User: The target is a DUF98 domain-containing protein from Streptomyces, or possibly one domain of it.

Target sequence: MTPAPAALPRPRRSPHSPLLPPETRLLLASDGSTTLLLESLLGLTMTVHVLSQEAVDADALPSGVREVLGLPDGGRAVRRLSELRAPDGRVVSRNLVAHPAADGPHLPDADDRTPLGLRLRALHFPQQHRSLLAHGLTHWDDAVNAPLCAFKEYVIRCADESRIYVRERFNPGLVPVSDTPGTGRPVPGKAN

Starting minibinder: MRLQGPLEVRFFIDQPPAEQIRSTRGWKREVREREDLSEEQKRLLIRELDREIEWLREALARQ

Here is the predicted structure of the unmutated complex.
């Protein structure tokens, strides 16, 4: 009843066409630390803010994630929602992290909303591998006519072979998806 | 609120160009039907999805 996790994909194409701004294409194409890329791009140090962390049924995860994590039907995962925030409080990215709710030392931290984020940063430096899954466009928030934002999905493969699924949505005011005014907002204070 | 779930135009890193073209055409149809997009947003998205299809056709021709 415990299937092996799905094989991780190997890239077959570049991320998105040249219609995306170059900085966004670079962010989406990288298999390195998204946080370091964003800090470099924006010239800021950012912090992780956990919004929620809860055990969920695998069916509550995005399509295909259960297979990537190796969860059986009815398996449980920990789902963590968080934000990267700039020092001035702006939300730079909105993130979903999921991993199996298995027994053992990688268990979800029910006591502290920040330890997984700290664990992810520690894992970024020494021994992790990221496998890109997908990228695309979605809504930034739930407002009527919400602006579109870029998103990126990947798996972190840890040294102990455990897998962490990550989905990151990026603030379109900071990580643009078009120079075209598809969001409906003129640029204030500039000559057209 | 989003009555039909969030819009999600998705490009899988390992999906062959022919399959991605079909998916992108599907998203064009969805975009046209969505009630949570303004007419201007729809036009710009359709234009971007059409250009994505063109790029994918060029990638397919190179393979």

Where is the site?

Reply: The binder's first strand pairs with the target's H135 to L137 stretch, near F151, E153 and R167. Its second helix lies against the target's N-terminal loop, around S17 to L19. All structures and binding effects here are predicted, not measured.

User: The first trial changes V to L at position 9 and R to L at 10. Binder V9 pairs with target L137's backbone; R10 touches target A134 and F151 and salt-bridges E153, near the like-charged R167. What happens?

Reply: The modelled interaction gets weaker, with no reliable pose. Leucine cannot form the salt bridge, which may matter. The start remains the incumbent, the best design so far.

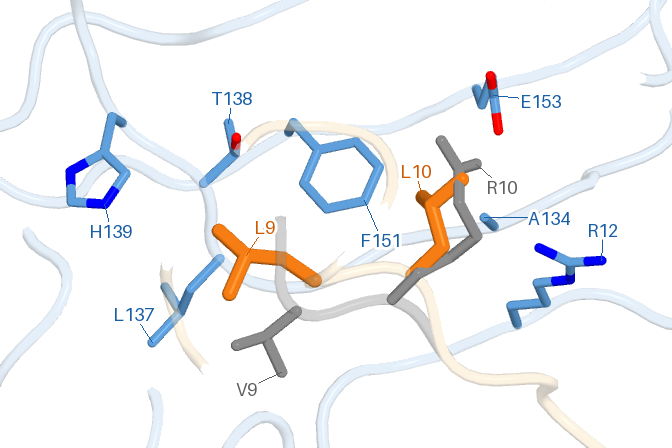
V to L at position 9 and R to L at 10 near target L137 and E153, with old side chains gray, new ones orange and target residues blue. In every panel, a dashed line is a polar contact in that particular model; only those that persist from model to model count as bonds in the text.

User: What about F to T at position 11, S to L at 38 and L to K at 56? These respectively pair with target H135, hydrogen-bond to N145 and graze R13.

Reply: The modelled interaction weakens, and the binder's placement is uncertain. Losing the ring that rests on target H135 is one possible cause.

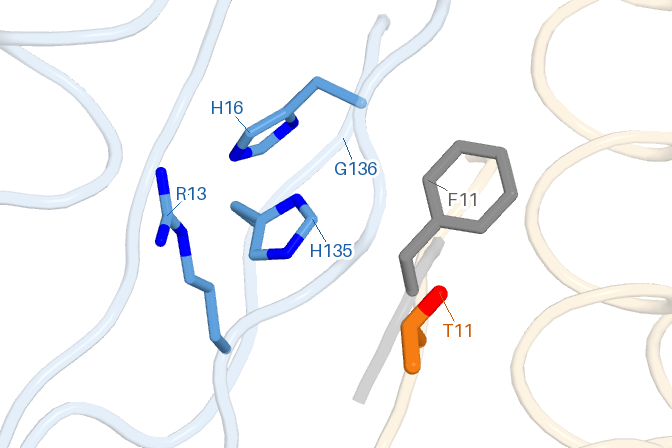
F to T at position 11, near target H16 and H135.

User: Next come R to H at position 2, L to S at 37 and Q to Y at 41. The first two skim target H139; binder Q41 hydrogen-bonds to target N145's backbone.

Reply: The prediction is a weaker interaction without a dependable pose. Tyrosine may not reproduce glutamine's hydrogen bond.

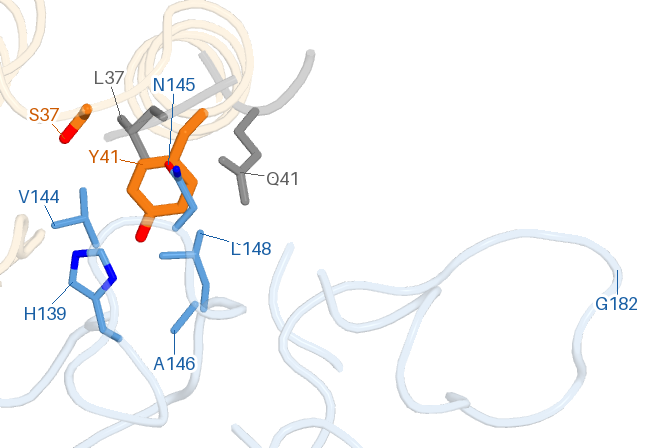
Q to Y at position 41 and L to S at 37, near target H139 and N145.

User: And F to S at position 11, F to M at 12 and L to N at 44? They respectively pair with target H135, brush A134 and contact T180.

Reply: Again the modelled interaction gets weaker and no clear pose emerges. Both small polar replacements at 11 accompany losses, hinting that the ring helps.

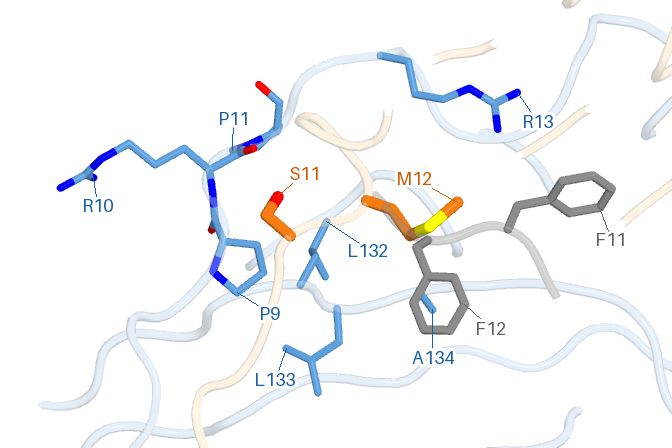
F to S at position 11 and F to M at 12, overlaid on the earlier pose near target L133 and A134.

User: How about R to K at position 2, R to V at 10 and I to L at 13? Binder R2 skims target H139, R10 salt-bridges E153, and I13 nestles against L132 and L133.

Reply: The modelled interaction is weaker, its geometry unresolved. Removing the charge at 10 is again a suspect.

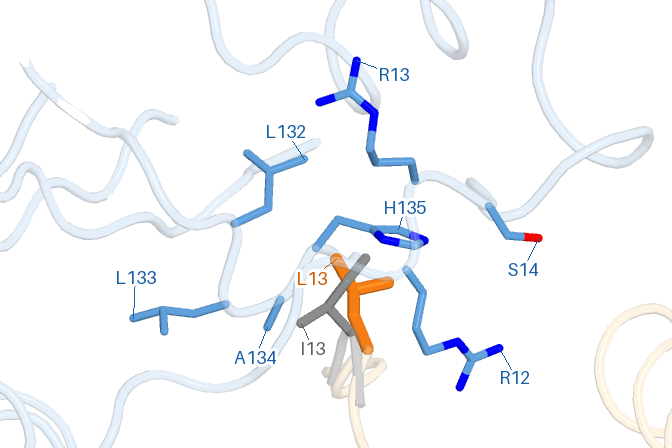
I to L at position 13, near target L132 and L133.

User: Now L to I at position 3, which has no lasting contact, and L to F at 44, which touches target T180?

Reply: The modelled interaction gets stronger, making this the incumbent. Binder F44 reaches target L148, V177 and S178, while I3 stays unengaged. The larger ring plausibly covers more hydrophobic surface, though neither replacement is tested alone.

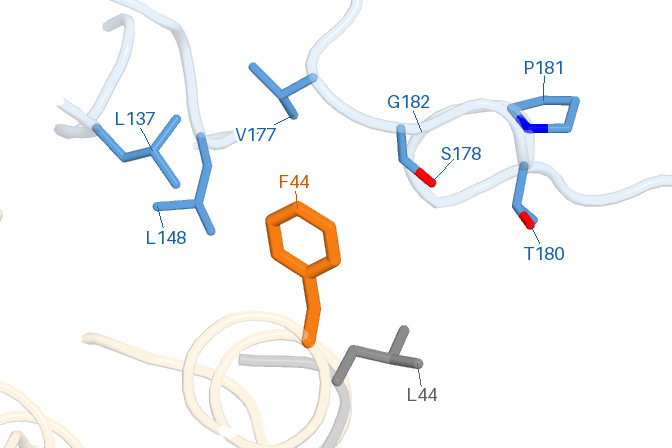
L to F at position 44, near target L148, V177 and S178.

User: What of E to D at position 8 and D to S at 14? Binder E8 salt-bridges target R167; D14 touches target P9.

Reply: The modelled interaction gets much weaker, leaving no trustworthy pose. Aspartate keeps the charge but is shorter and generally suits strands poorly, which could contribute.

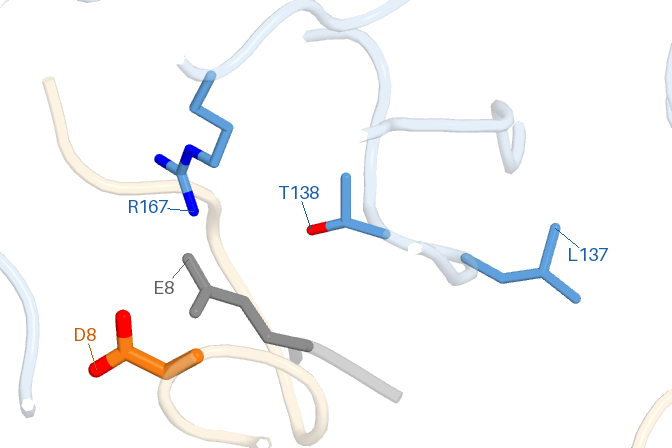
E to D at position 8, overlaid on the earlier pose near target T138 and R167.

User: Take E to V at position 8, E to N at 48 and E to V at 52. Binder E8 salt-bridges target R167, E48 touches S17, and E52 contacts H16 and S17.

Reply: This strengthens the modelled interaction and becomes the incumbent. Binder V8 pairs with target L137's backbone and rests against T138; N48 meets L19, and V52 grazes P15. Valine favors strands, so better pairing may outweigh the lost salt bridge, although the three replacements share the credit.

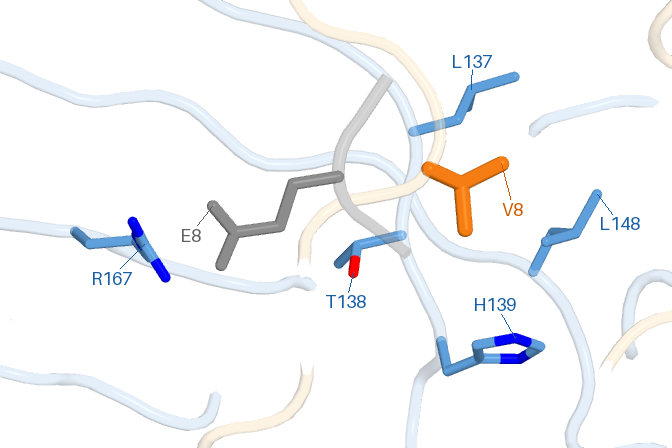
E to V at position 8, near target L137, T138 and R167.

User: And M to R at position 1, which touches target D142, with N to W at 48, which touches L19?

Reply: The modelled interaction is essentially unchanged, so the incumbent stays. Binder W48 spreads over target S17, L19, L20 and L137, while R1 and R2 lose contacts. Gains and losses may cancel.

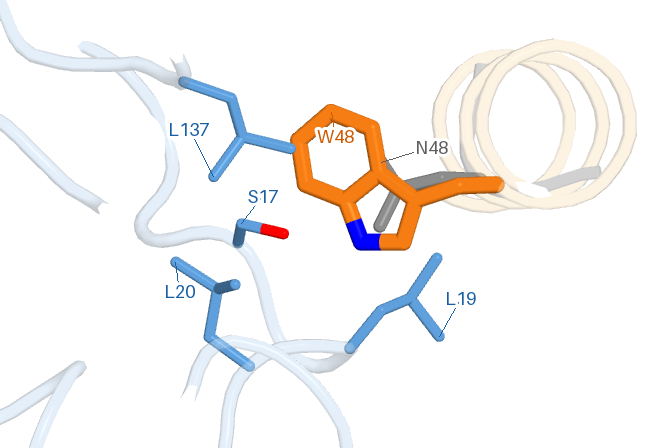
N to W at position 48, near target L19, L20 and L137.

User: Consider L to V at position 7, R to K at 10 and F to L at 44. Binder L7 contacts target T138, F151 and R167; R10 salt-bridges E153; F44 touches L148, S178 and T183.

Reply: The modelled interaction gets weaker. Binder K10 keeps the salt bridge and V7 keeps target F151, but L44 has no lasting contact. That fits the ring at 44 being useful.

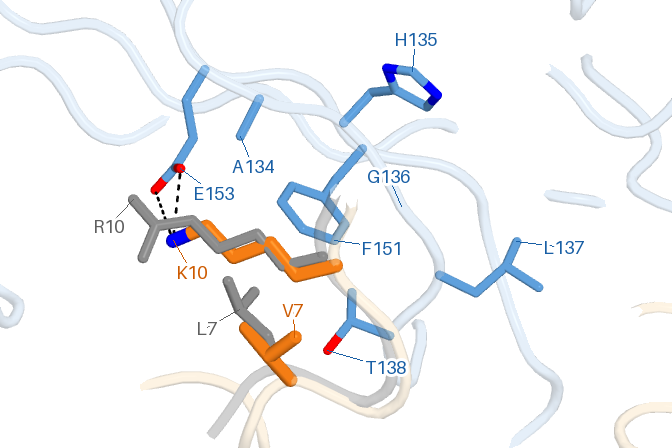
R to K at position 10 and L to V at 7, near target F151 and E153.

User: What about W to E at position 55, which lies against target R13, P15 and P18, and A to E at 59, which has no stable contact?

Reply: A stronger modelled interaction makes this the incumbent. Binder E55 still touches target P18, V52 joins it, and E59 salt-bridges target R12. Acidic side chains probably suit this arginine-rich loop.

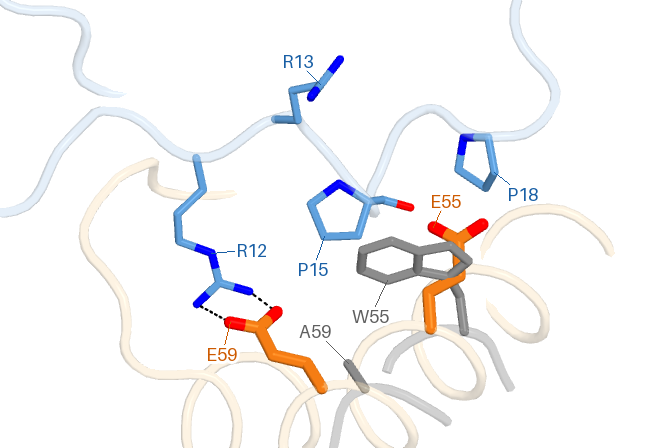
W to E at position 55 and A to E at 59, near target R12 and P18.

User: Then Q to Y at position 4, which touches target L96, and R to Y at 10, which contacts F151 and E153?

Reply: The modelled interaction gets far weaker. Binder Y4 adds contacts with target R79 and L81, while Y10 keeps F151 but loses the salt bridge. The extra packing apparently cannot make up for that.

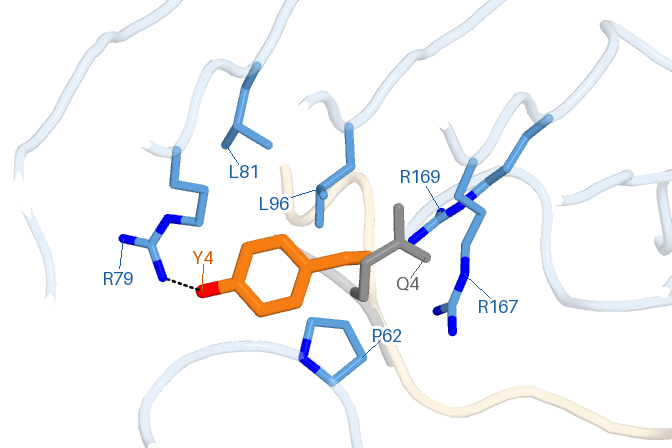
Q to Y at position 4, near target R79, L81 and L96.

User: How do D to L at position 36 and N to D at 48 fare? Binder D36 hydrogen-bonds to target H139; N48 touches L19.

Reply: They weaken the modelled interaction. Binder D48 gains hydrogen bonds to target S17 and L19, but L36 only brushes H139 and N145. Losing the polar link to H139 may be the greater cost.

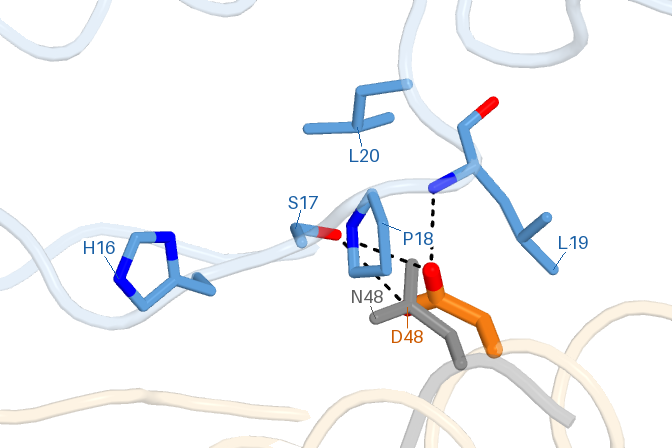
N to D at position 48, near target S17 and L19.

User: Next are M to G at position 1, V to E at 8 and R to T at 10. Binder M1 grazes target R94, V8 pairs with L137, and R10 salt-bridges E153.

Reply: The modelled interaction gets weaker. Binder G1 is unengaged, E8 regains target R167 but loses the backbone pairing, and T10 keeps only F151. A salt bridge at 8 seems a poor exchange for those losses.

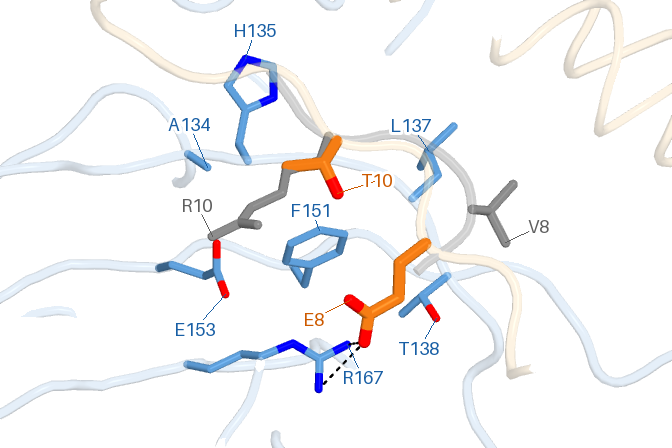
R to T at position 10 and V to E at 8, near target E153 and R167.

User: And R to N at position 10, which contacts target F151 and E153, with N to V at 48, which touches L19?

Reply: The modelled interaction weakens sharply, and the pose shifts. Binder V48 keeps target L19, but N10 merely skims its neighbors. A short, neutral side chain presumably cannot anchor the strand.

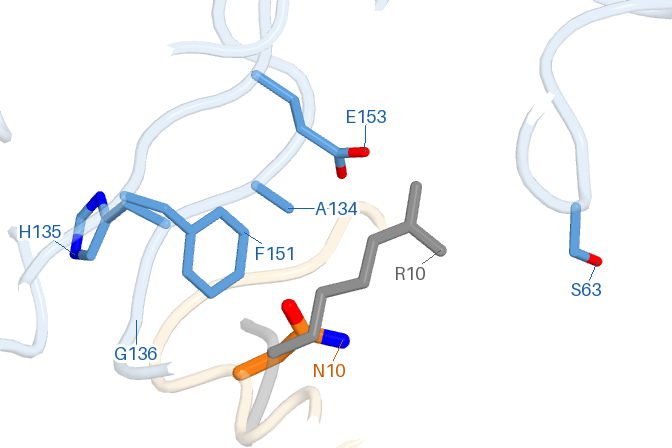
R to N at position 10, near target F151 and E153.

User: What about Q to R at position 4, which touches target L96, and V to K at 9, which pairs with and rests on L137?

Reply: The modelled interaction is much weaker, with no credible pose. Lysine may put charge against a hydrophobic surface, and arginine could be repelled by nearby target arginines.

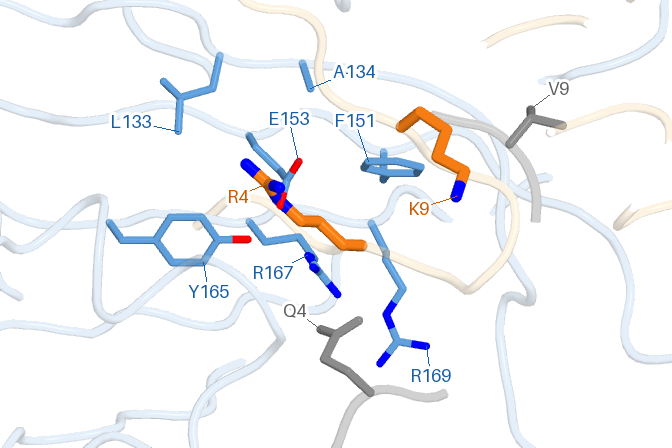
V to K at position 9 and Q to R at 4, overlaid on the earlier pose near target F151 and R167.

User: Now Q to S at position 4, which touches target L96, and L to V at 7, which contacts F151 and R167?

Reply: The modelled interaction holds about level, and the incumbent stays. Binder S4 grazes target R167, while V7 retains F151. Both positions appear to tolerate smaller side chains.

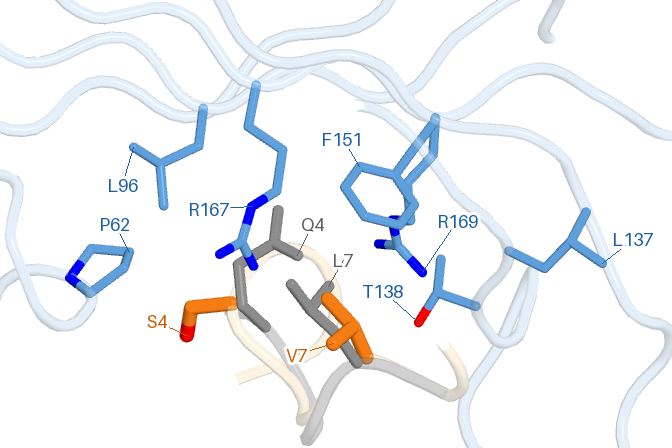
L to V at position 7 and Q to S at 4, near target L96 and F151.

User: And V to R at position 8, which contacts target L137 and T138, with R to H at 47, which brushes L19?

Reply: The modelled interaction gets much weaker, and the binder cannot be placed reliably. Repulsion between binder R8 and target R167 is plausible but unconfirmed.

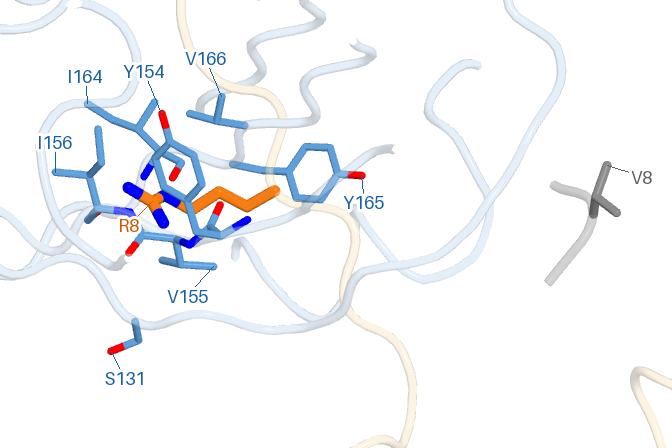
V to R at position 8, overlaid on the earlier pose with target Y154, Y165 and V166 drawn.

User: Which design is best overall?

Reply: The incumbent carrying L to I at position 3, E to V at 8, L to F at 44, E to N at 48, E to V at 52, W to E at 55 and A to E at 59. Its modelled interaction is far stronger than the start's, with a confidently predicted interface.

Final sequence: MRIQGPLVVRFFIDQPPAEQIRSTRGWKREVREREDLSEEQKRFLIRNLDRVIEELREELARQ

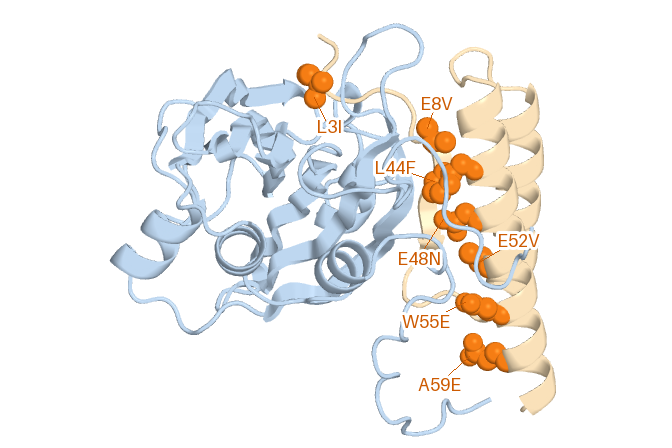
The final complex, with the target pale blue, the binder pale orange and changed side chains as orange spheres.

User: What does this target want from a binder?

Reply: The predictions favor backbone pairing along target L133 to L137, with valines at binder positions 8 and 9, an aromatic at 11 and a hydrophobic side chain at 13. Position 10 wants a long positive side chain reaching target E153.

Elsewhere they favor aspartate at 36 for target H139, glutamine at 41 and leucine at 45 near L148, and acidic residues at 55 and 59 facing the N-terminal loop. Phenylalanine at 44 accompanies a gain, though its contacts do not persist in the final model.

They argue against a neutral residue at 10, charges at 8 or 9, and small polar residues at 11. Because every trial combines replacements, these preferences are inferences.